The target was a DUF1840 domain-containing protein from Burkholderiales: MLYRFKSKACGDVVMLEPTGRRVLEILGKDPDGPGIILPEQMPTAIEALQAAVAAEEAEAERQRQEAQARGEAPPVPCEERVPLRTRVAPFIDMLRHSLREQTEVVWGV

The starting design was a helical minibinder of 92 residues: SKHRRRRLEKRARELAKEFLDLYNSFKEKGIISEEQAEEIAQAIYDAAEKGISLRRSLMRIYNKFGNSQLGQLIAIAEELDATMEALKELDQ

In silico complex, binder last:
């Protein structure tokens, strides 16, 4: 139901299952079991999450430009749906704090 | 299914509990400021009493203060809003 990520550097980060699964898949981690991110892995993890955010935003921009080229109103799904940038921001911040403090992030334990 | 209303009502109660537990934890741990806590409390009141979207109110607060940790509350509020909309459709 919920993913709960823990670090000694900061408070827990909780995600509903769809968001947590998405995050773990972006990071190449098993979404169905316990796991760990070591400090040396955190820069790559942050980059992967930021790349996924950029990809979503680029696709949304392409769709807006296509609609505009056809003379259509842009789709308005973003008012009804929380963007990935907002969903992953707490976890990226957890990774930054954990990297600074040289402590791991764990879940499923 | 004829039990869909009951599942949605149970889901809404669970989401509201998770939201309030996390909000209270944020206050207790100093993750949100007193000003943020007051604005979030007003957003909760507005959602409960006026039917105003909790998610939209929280997005405004997030954009105002730039506190990334509010993303956790916003994601729960999105699902709670969707659950409440589904319940309203059953009342049609």
């Amino acid at each position: 139901m919920l993913y709960r990520f823990k670090s000694k550097a900061c408070g827990d980060v909780v995600m509903l299952e769809p968001t947590g699964r998405r995050v773990l898949e972006i990071l190449g981690k098993d979404p169905d079991g316990p796991g760990i991110i070591l400090p040396e892995q955190m820069p790559t993890a942050i980059e992967a999450l930021q790349a996924a955010v950029a990809a979503e935003e680029a696709e949304a921009e392409r769709q807006r430009q296509e609609a505009q080229a056809r003379g259509e109103a842009p789709p308005v799904p973003c008012e009804e749906r929380v963007p990935l940038r907002t969903r992953v921001a707490p976890f990226i911040d957890m990774l930054r704090h954990s990297l600074r403090e040289q402590t791991e992030v764990v879940w499923g334990v | 299914s004829k039990h869909r209303r009951r599942r949605l009502e149970k889901r809404a109660r669970e989401l509201a509990k998770e939201f309030l537990d996390l909000y209270n934890s944020f206050k207790e741990k100093g993750i949100i400021s007193e000003e943020q806590a007051e604005e979030i409390a007003q957003a909760i009141y507005d959602a409960a009493e006026k039917g105003i979207s909790l998610r939209r109110s929280l997005m405004r607060i997030y954009n105002k203060f730039g506190n990334s940790q509010l993303g956790q509350l916003i994601a729960i509020a999105e699902e709670l809003d969707a659950t409440m909309e589904a319940l309203k459709e059953l009342d049609q």

The site spanned the target's strand residues Leu2, Val13, Val14 and Leu16, a loop around Val82, and the helix bearing Thr86, Arg87 and Pro90. Binder helix 1 met the strands, helix 3 met the loop and helix, and helix 4 touched all three regions. Every structure and every effect on binding described here came from computation, not experiment.

## Step 1: Positions 69 and 72

Given Gln69→Thr/Gln72→Ile, the binder was predicted to bind worse than the starting design, which was retained. Both glutamines had touched target Pro90, and Gln72 had also hydrogen-bonded to the backbone of target Val14. An isoleucine side chain cannot make that bond, but the variant could not be placed reliably, and neither change was isolated.

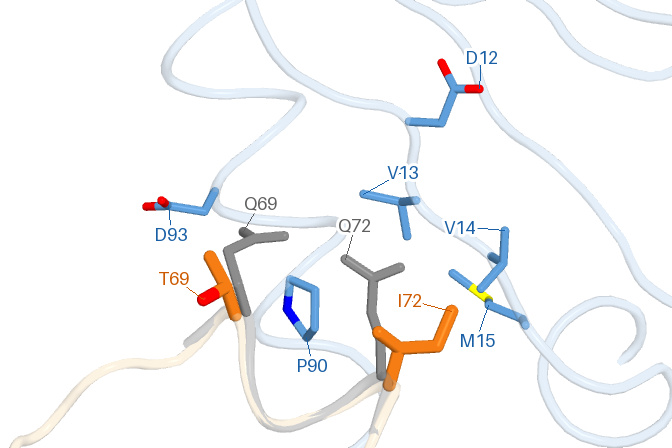
Gln69→Thr/Gln72→Ile on the earlier pose, with old side chains gray, new ones orange, and target residues, including Val14 and Pro90, blue. The close-ups each come from a single predicted structure, whose polar contacts are dashed; only those that persist from model to model count as bonds in the text.

## Step 2: Positions 62 and 78

Tyr62→Leu/Glu78→His left a weaker predicted binder, of uncertain pose, and was dropped. Binder Tyr62 had rested on target Thr86, while Glu78 had bonded to target Arg87 and the Val82 backbone. Either loss could have been responsible.

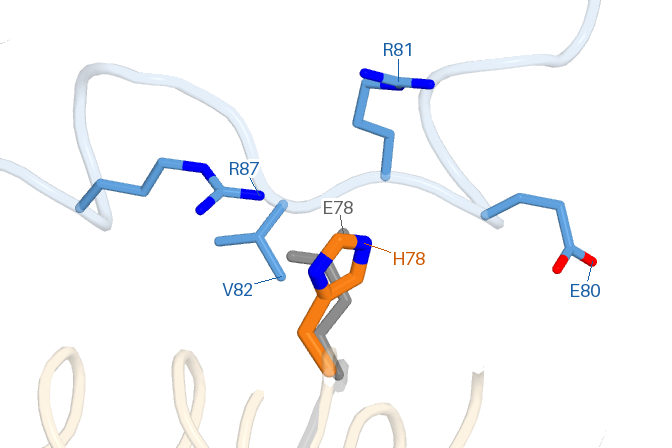
Glu78→His on the earlier pose, near target Val82 and Arg87.

## Step 3: Position 74

Carrying Ile74→Val, the binder far outperformed the start in predicted binding and became the working design. Valine kept the contacts with target Val82 and Thr86, and binder Met59 now reached target Pro83 and Thr86. Removing one carbon may have let the surfaces settle closer together.

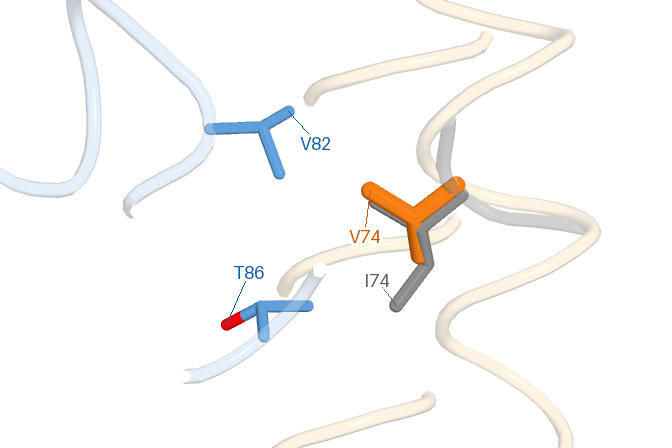
Ile74→Val beside target Val82 and Thr86.

## Step 4: Position 72

With Gln72→Val, the binder was expected to bind far worse, and the change was discarded. No dependable pose emerged. Short and nonpolar, valine could not have reproduced glutamine's hydrogen bond to target Val14.

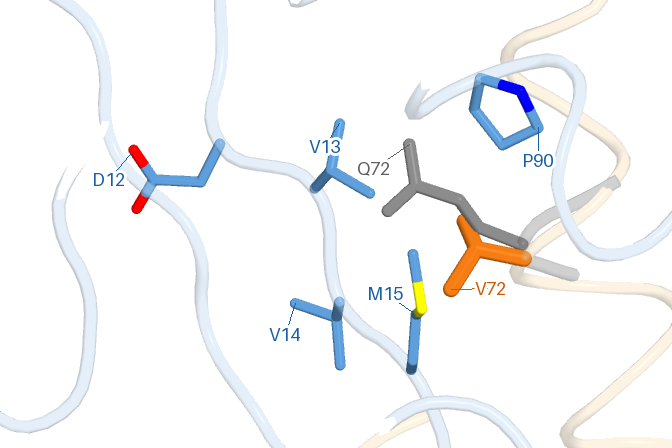
Gln72→Val near target Val13, Val14 and Pro90.

## Step 5: Position 62

Tyr62→Asn made the binder far weaker in the model and was not kept. The pose was uncertain, but the small amide presumably failed to replace the ring's packing against target Thr86, on which this design seemed to rely.

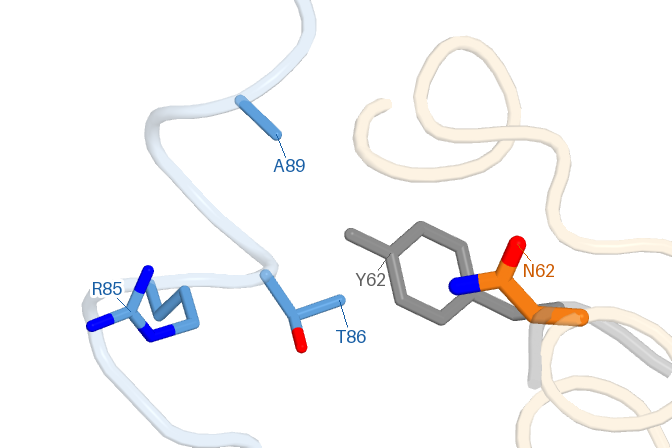
Tyr62→Asn on the earlier pose, near target Thr86.

## Step 6: Positions 82 and 85

The variant bearing Ala82→Asp/Glu85→Arg surpassed the working design in computed binding and replaced it. Neither original residue had touched the target consistently. Binder Asp82 formed a salt bridge with target Arg81, while binder Arg85 found no steady partner and Met59 lost its contacts. The bridge was a plausible source of the gain, although the changes were never separated.

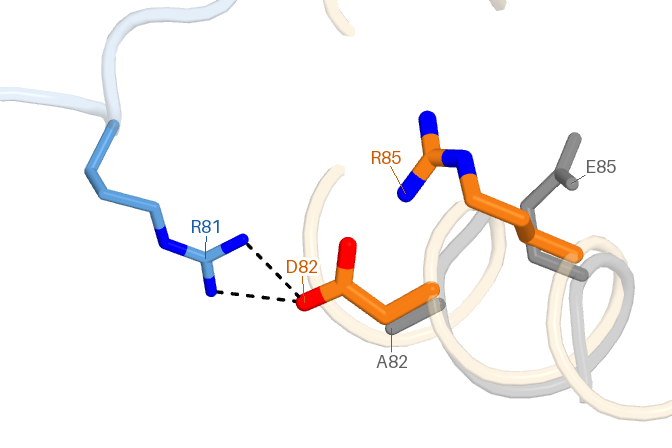
Ala82→Asp/Glu85→Arg near target Arg81.

## Step 7: Position 18

Given Glu18→Ile, the binder was predicted to bind better, and the change was carried forward. Both side chains lay against target Leu2, but a compact hydrocarbon probably suited that nonpolar neighbour better than a carboxylate.

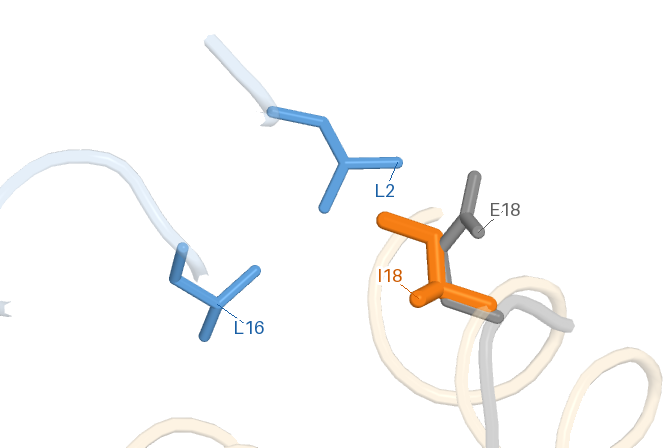
Glu18→Ile near target Leu2 and Leu16.

## Step 8: Position 15

Leu15→Val left predicted binding about the same and was not adopted. Valine still touched target Leu16, which binder Ile18 now also reached, perhaps offsetting the shorter side chain.

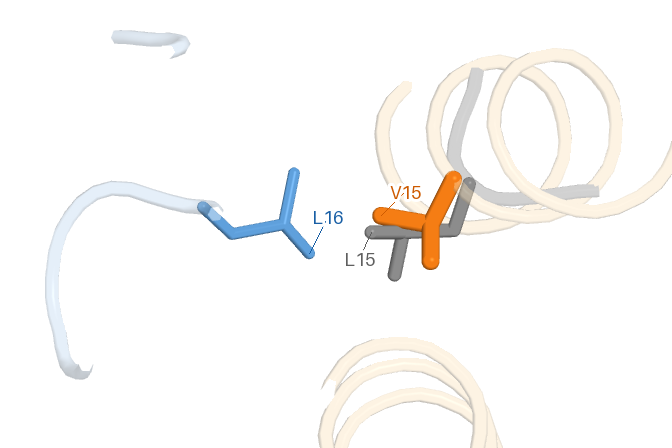
Leu15→Val beside target Leu16.

## Step 9: Position 55

Carrying Arg55→Lys, the binder roughly matched the working design in modelled binding, so arginine stayed. Lysine preserved the packing against target Val82 and the hydrogen bond to the Glu80 backbone, but not that to Cys78. A like-charge approach between binder Arg85 and target Arg81 also disappeared.

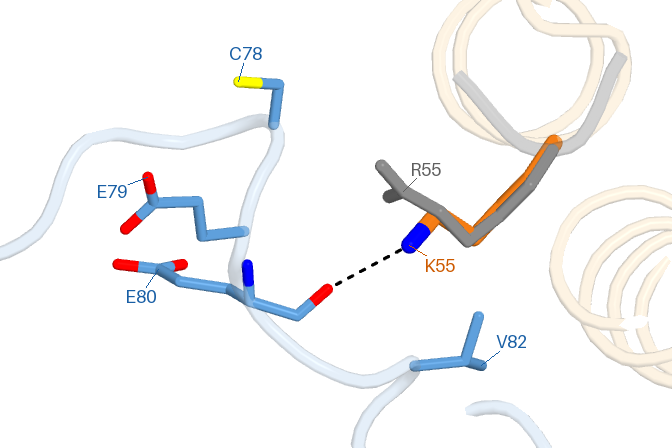
Arg55→Lys near target Cys78, Glu80 and Val82.

## Step 10: Positions 55 and 79

With Arg55→Met/Glu79→Asp, the binder was expected to bind about as well, and the working design stood. Methionine lost both backbone hydrogen bonds but still met target Val82, and aspartate still met target Leu16. Those bonds therefore appeared dispensable.

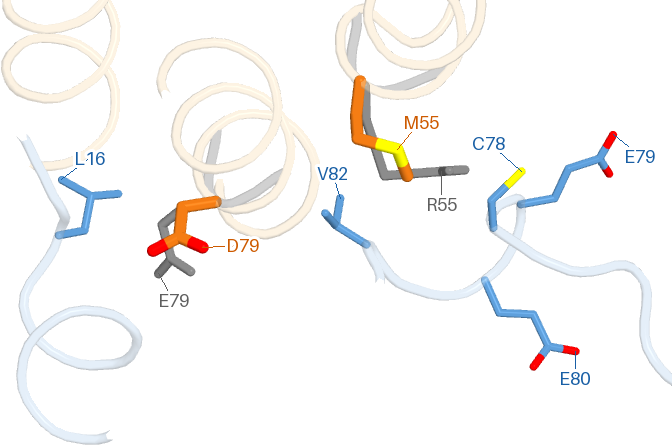
Arg55→Met/Glu79→Asp near target Leu16, Glu80 and Val82.

## Step 11: Positions 59 and 78

Met59→Lys/Glu78→Leu produced a far weaker predicted binder with no reliable pose, and was rejected. In the working design, binder Met59 again lay against target Pro83 and Thr86, and binder Glu78 paired with target Arg81 and Arg87. Adding charge at a packing contact and removing it between two arginines could both have hurt.

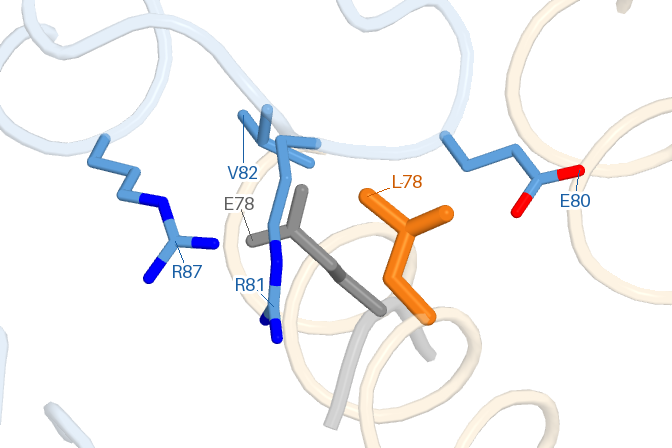
Glu78→Leu near target Arg81, Val82 and Arg87.

## Step 12: Position 62

Carrying Tyr62→Asn, the binder this time about equalled the working design in predicted binding, and tyrosine remained. Asparagine only grazed target Thr86. The contrast with step 5 suggested that the changes adopted since then had made the ring's packing less necessary.

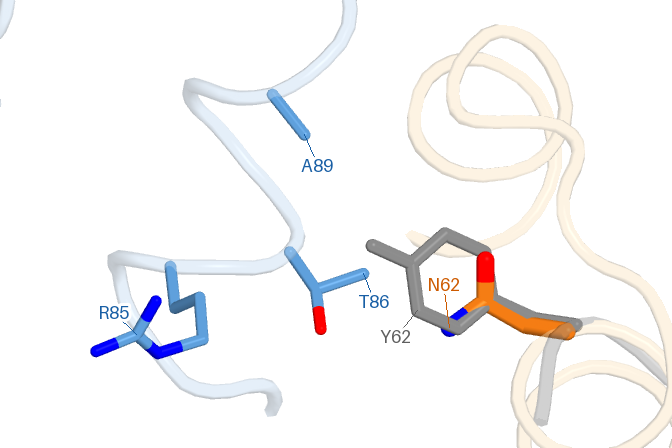
Tyr62→Asn near target Thr86 and Ala89.

## Step 13: Positions 15 and 72

Given Leu15→Ile/Gln72→Tyr, the binder was predicted to bind far worse, and both changes were dropped. Isoleucine kept the contact with target Leu16, and tyrosine those with Val13 and Pro90. However, the hydrogen bond to target Val14 vanished and binder Gln69 left target Pro90, casting suspicion on position 72 without isolating it.

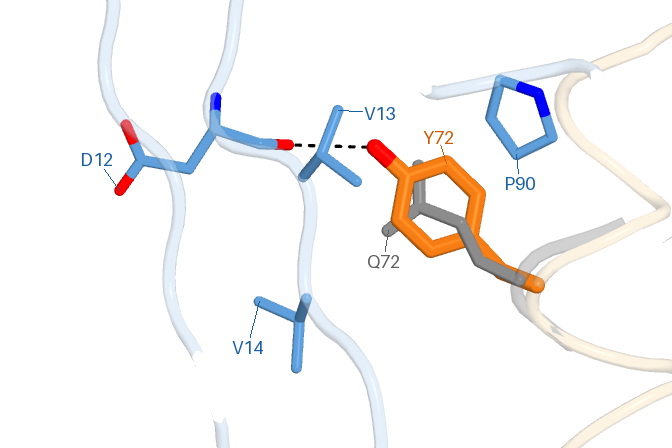
Gln72→Tyr near target Val13, Val14 and Pro90.

## Step 14: Position 71

Gly71→Tyr left the binder far weaker by computation and was discarded. Glycine had only brushed target Thr86 and Pro90. No trustworthy pose was obtained, but there was probably no room for a ring.

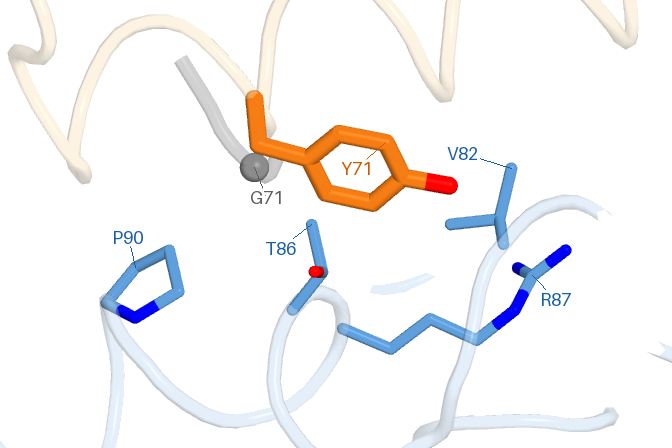
Gly71→Tyr near target Thr86, Arg87 and Pro90.

## Step 15: Position 78

The Glu78→Ile variant fell far below the working design in predicted binding and was set aside. Isoleucine touched target Val82, Thr86 and Arg87, but lost both salt bridges and the bond to the Val82 backbone. The binder shifted, gaining contacts with target Leu16 and His97 while shedding others. Packing apparently could not replace the carboxylate's polar anchoring.

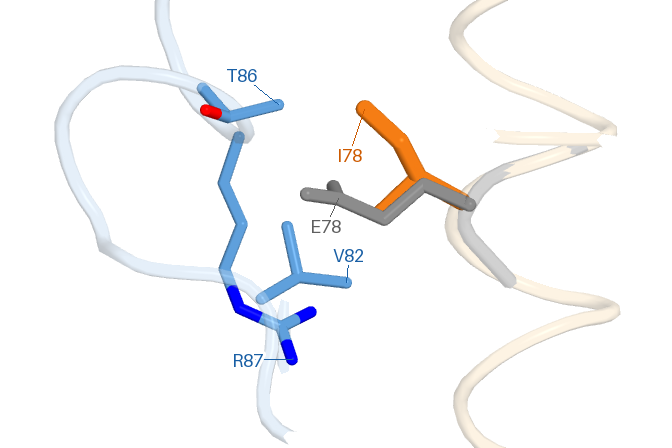
Glu78→Ile near target Val82, Thr86 and Arg87, with the old binder laid onto the new pose.

## Step 16: Position 72

With Gln72→Phe, the binder was expected to bind far worse, so glutamine stayed. The ring covered target Val13, Val14 and Pro90 but made no hydrogen bond, and binder Gln69 again lost its contact. Every replacement tried here had removed the amide, pointing to its bond with the target backbone as the likely requirement.

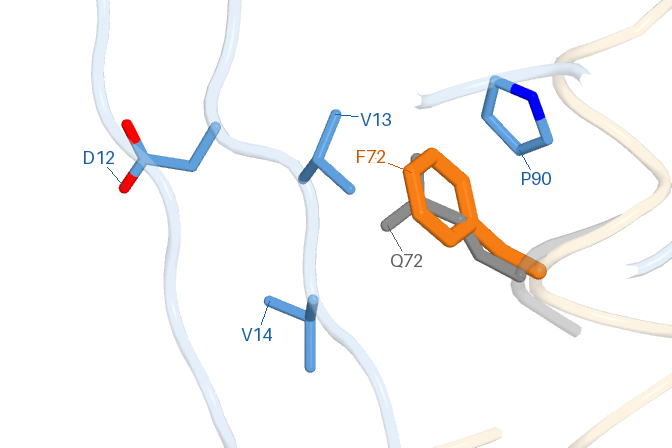
Gln72→Phe beside target Val13, Val14 and Pro90.

## Step 17: Position 44

Ile44→Met gave a predicted binder of about equal strength and was not adopted. This position lay in binder helix 2, where neither side chain made lasting contact with the target.

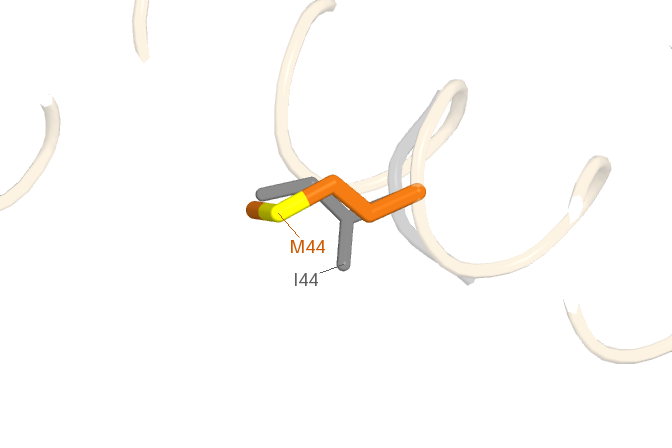
Ile44→Met, with no target residue close enough to draw.

## Step 18: Position 18

Carrying Ile18→Phe, the binder underperformed the working design in modelled binding, and isoleucine was retained. The ring reached target Val14 and Leu16 as well as Leu2. These added contacts did not explain the decline, though the ring may have fitted awkwardly.

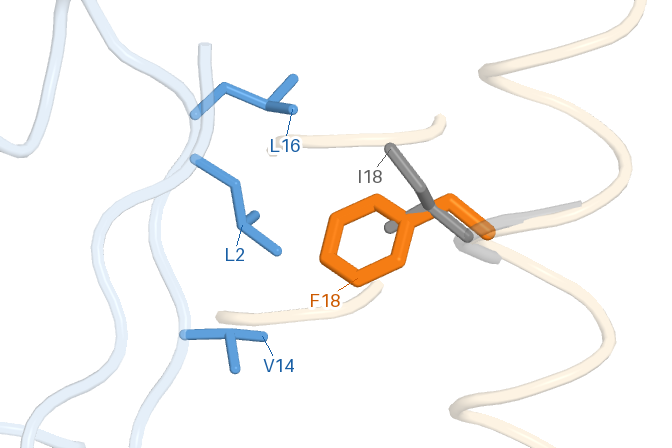
Ile18→Phe beside target Leu2, Val14 and Leu16.

## Step 19: Position 56

Given Arg56→Leu, the binder was predicted to bind much as before, and the change was not kept. Both residues rested against target Cys78, suggesting that charge mattered little there.

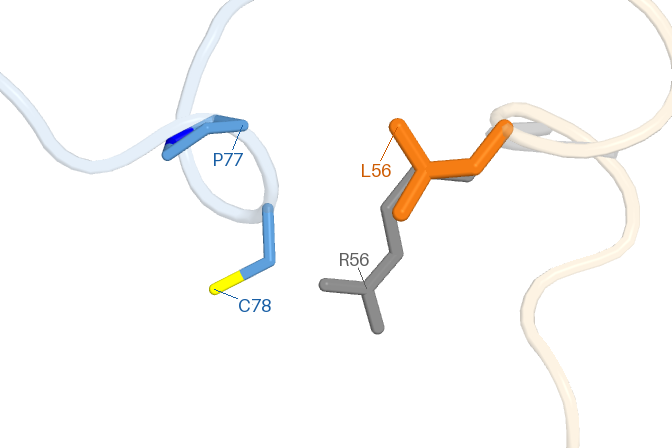
Arg56→Leu near target Pro77 and Cys78.

## What the predictions favored

The best design was the one from step 7, carrying Glu18→Ile/Ile74→Val/Ala82→Asp/Glu85→Arg and predicted to bind far better than the start: SKHRRRRLEKRARELAKIFLDLYNSFKEKGIISEEQAEEIAQAIYDAAEKGISLRRSLMRIYNKFGNSQLGQLVAIAEELDDTMRALKELDQ

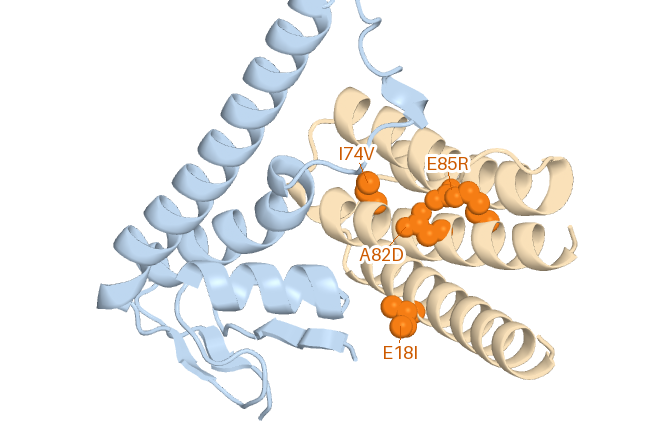
The final complex, with the target pale blue, the binder pale orange, and side chains that differ from the start as orange spheres.

The predictions favored an interface carried by binder helix 4, with glutamine at 72 to bond to the target's Val14 backbone and glutamate at 78 to engage target Arg81, Arg87 and the Val82 backbone. Between these anchors they preferred small residues: glycine over tyrosine at 71, and valine over isoleucine at 74. They also favored a medium-sized aliphatic residue at binder position 18, against target Leu2, and aspartate at binder position 82, facing target Arg81, though this was tested only alongside arginine at 85.

Binder positions 15, 44, 55 and 56 tolerated the single changes tried, while the need for tyrosine at 62 depended on the rest of the design. The changes to avoid were bulky rings at 18 or 71 and, above all, trading either polar anchor for hydrophobic packing.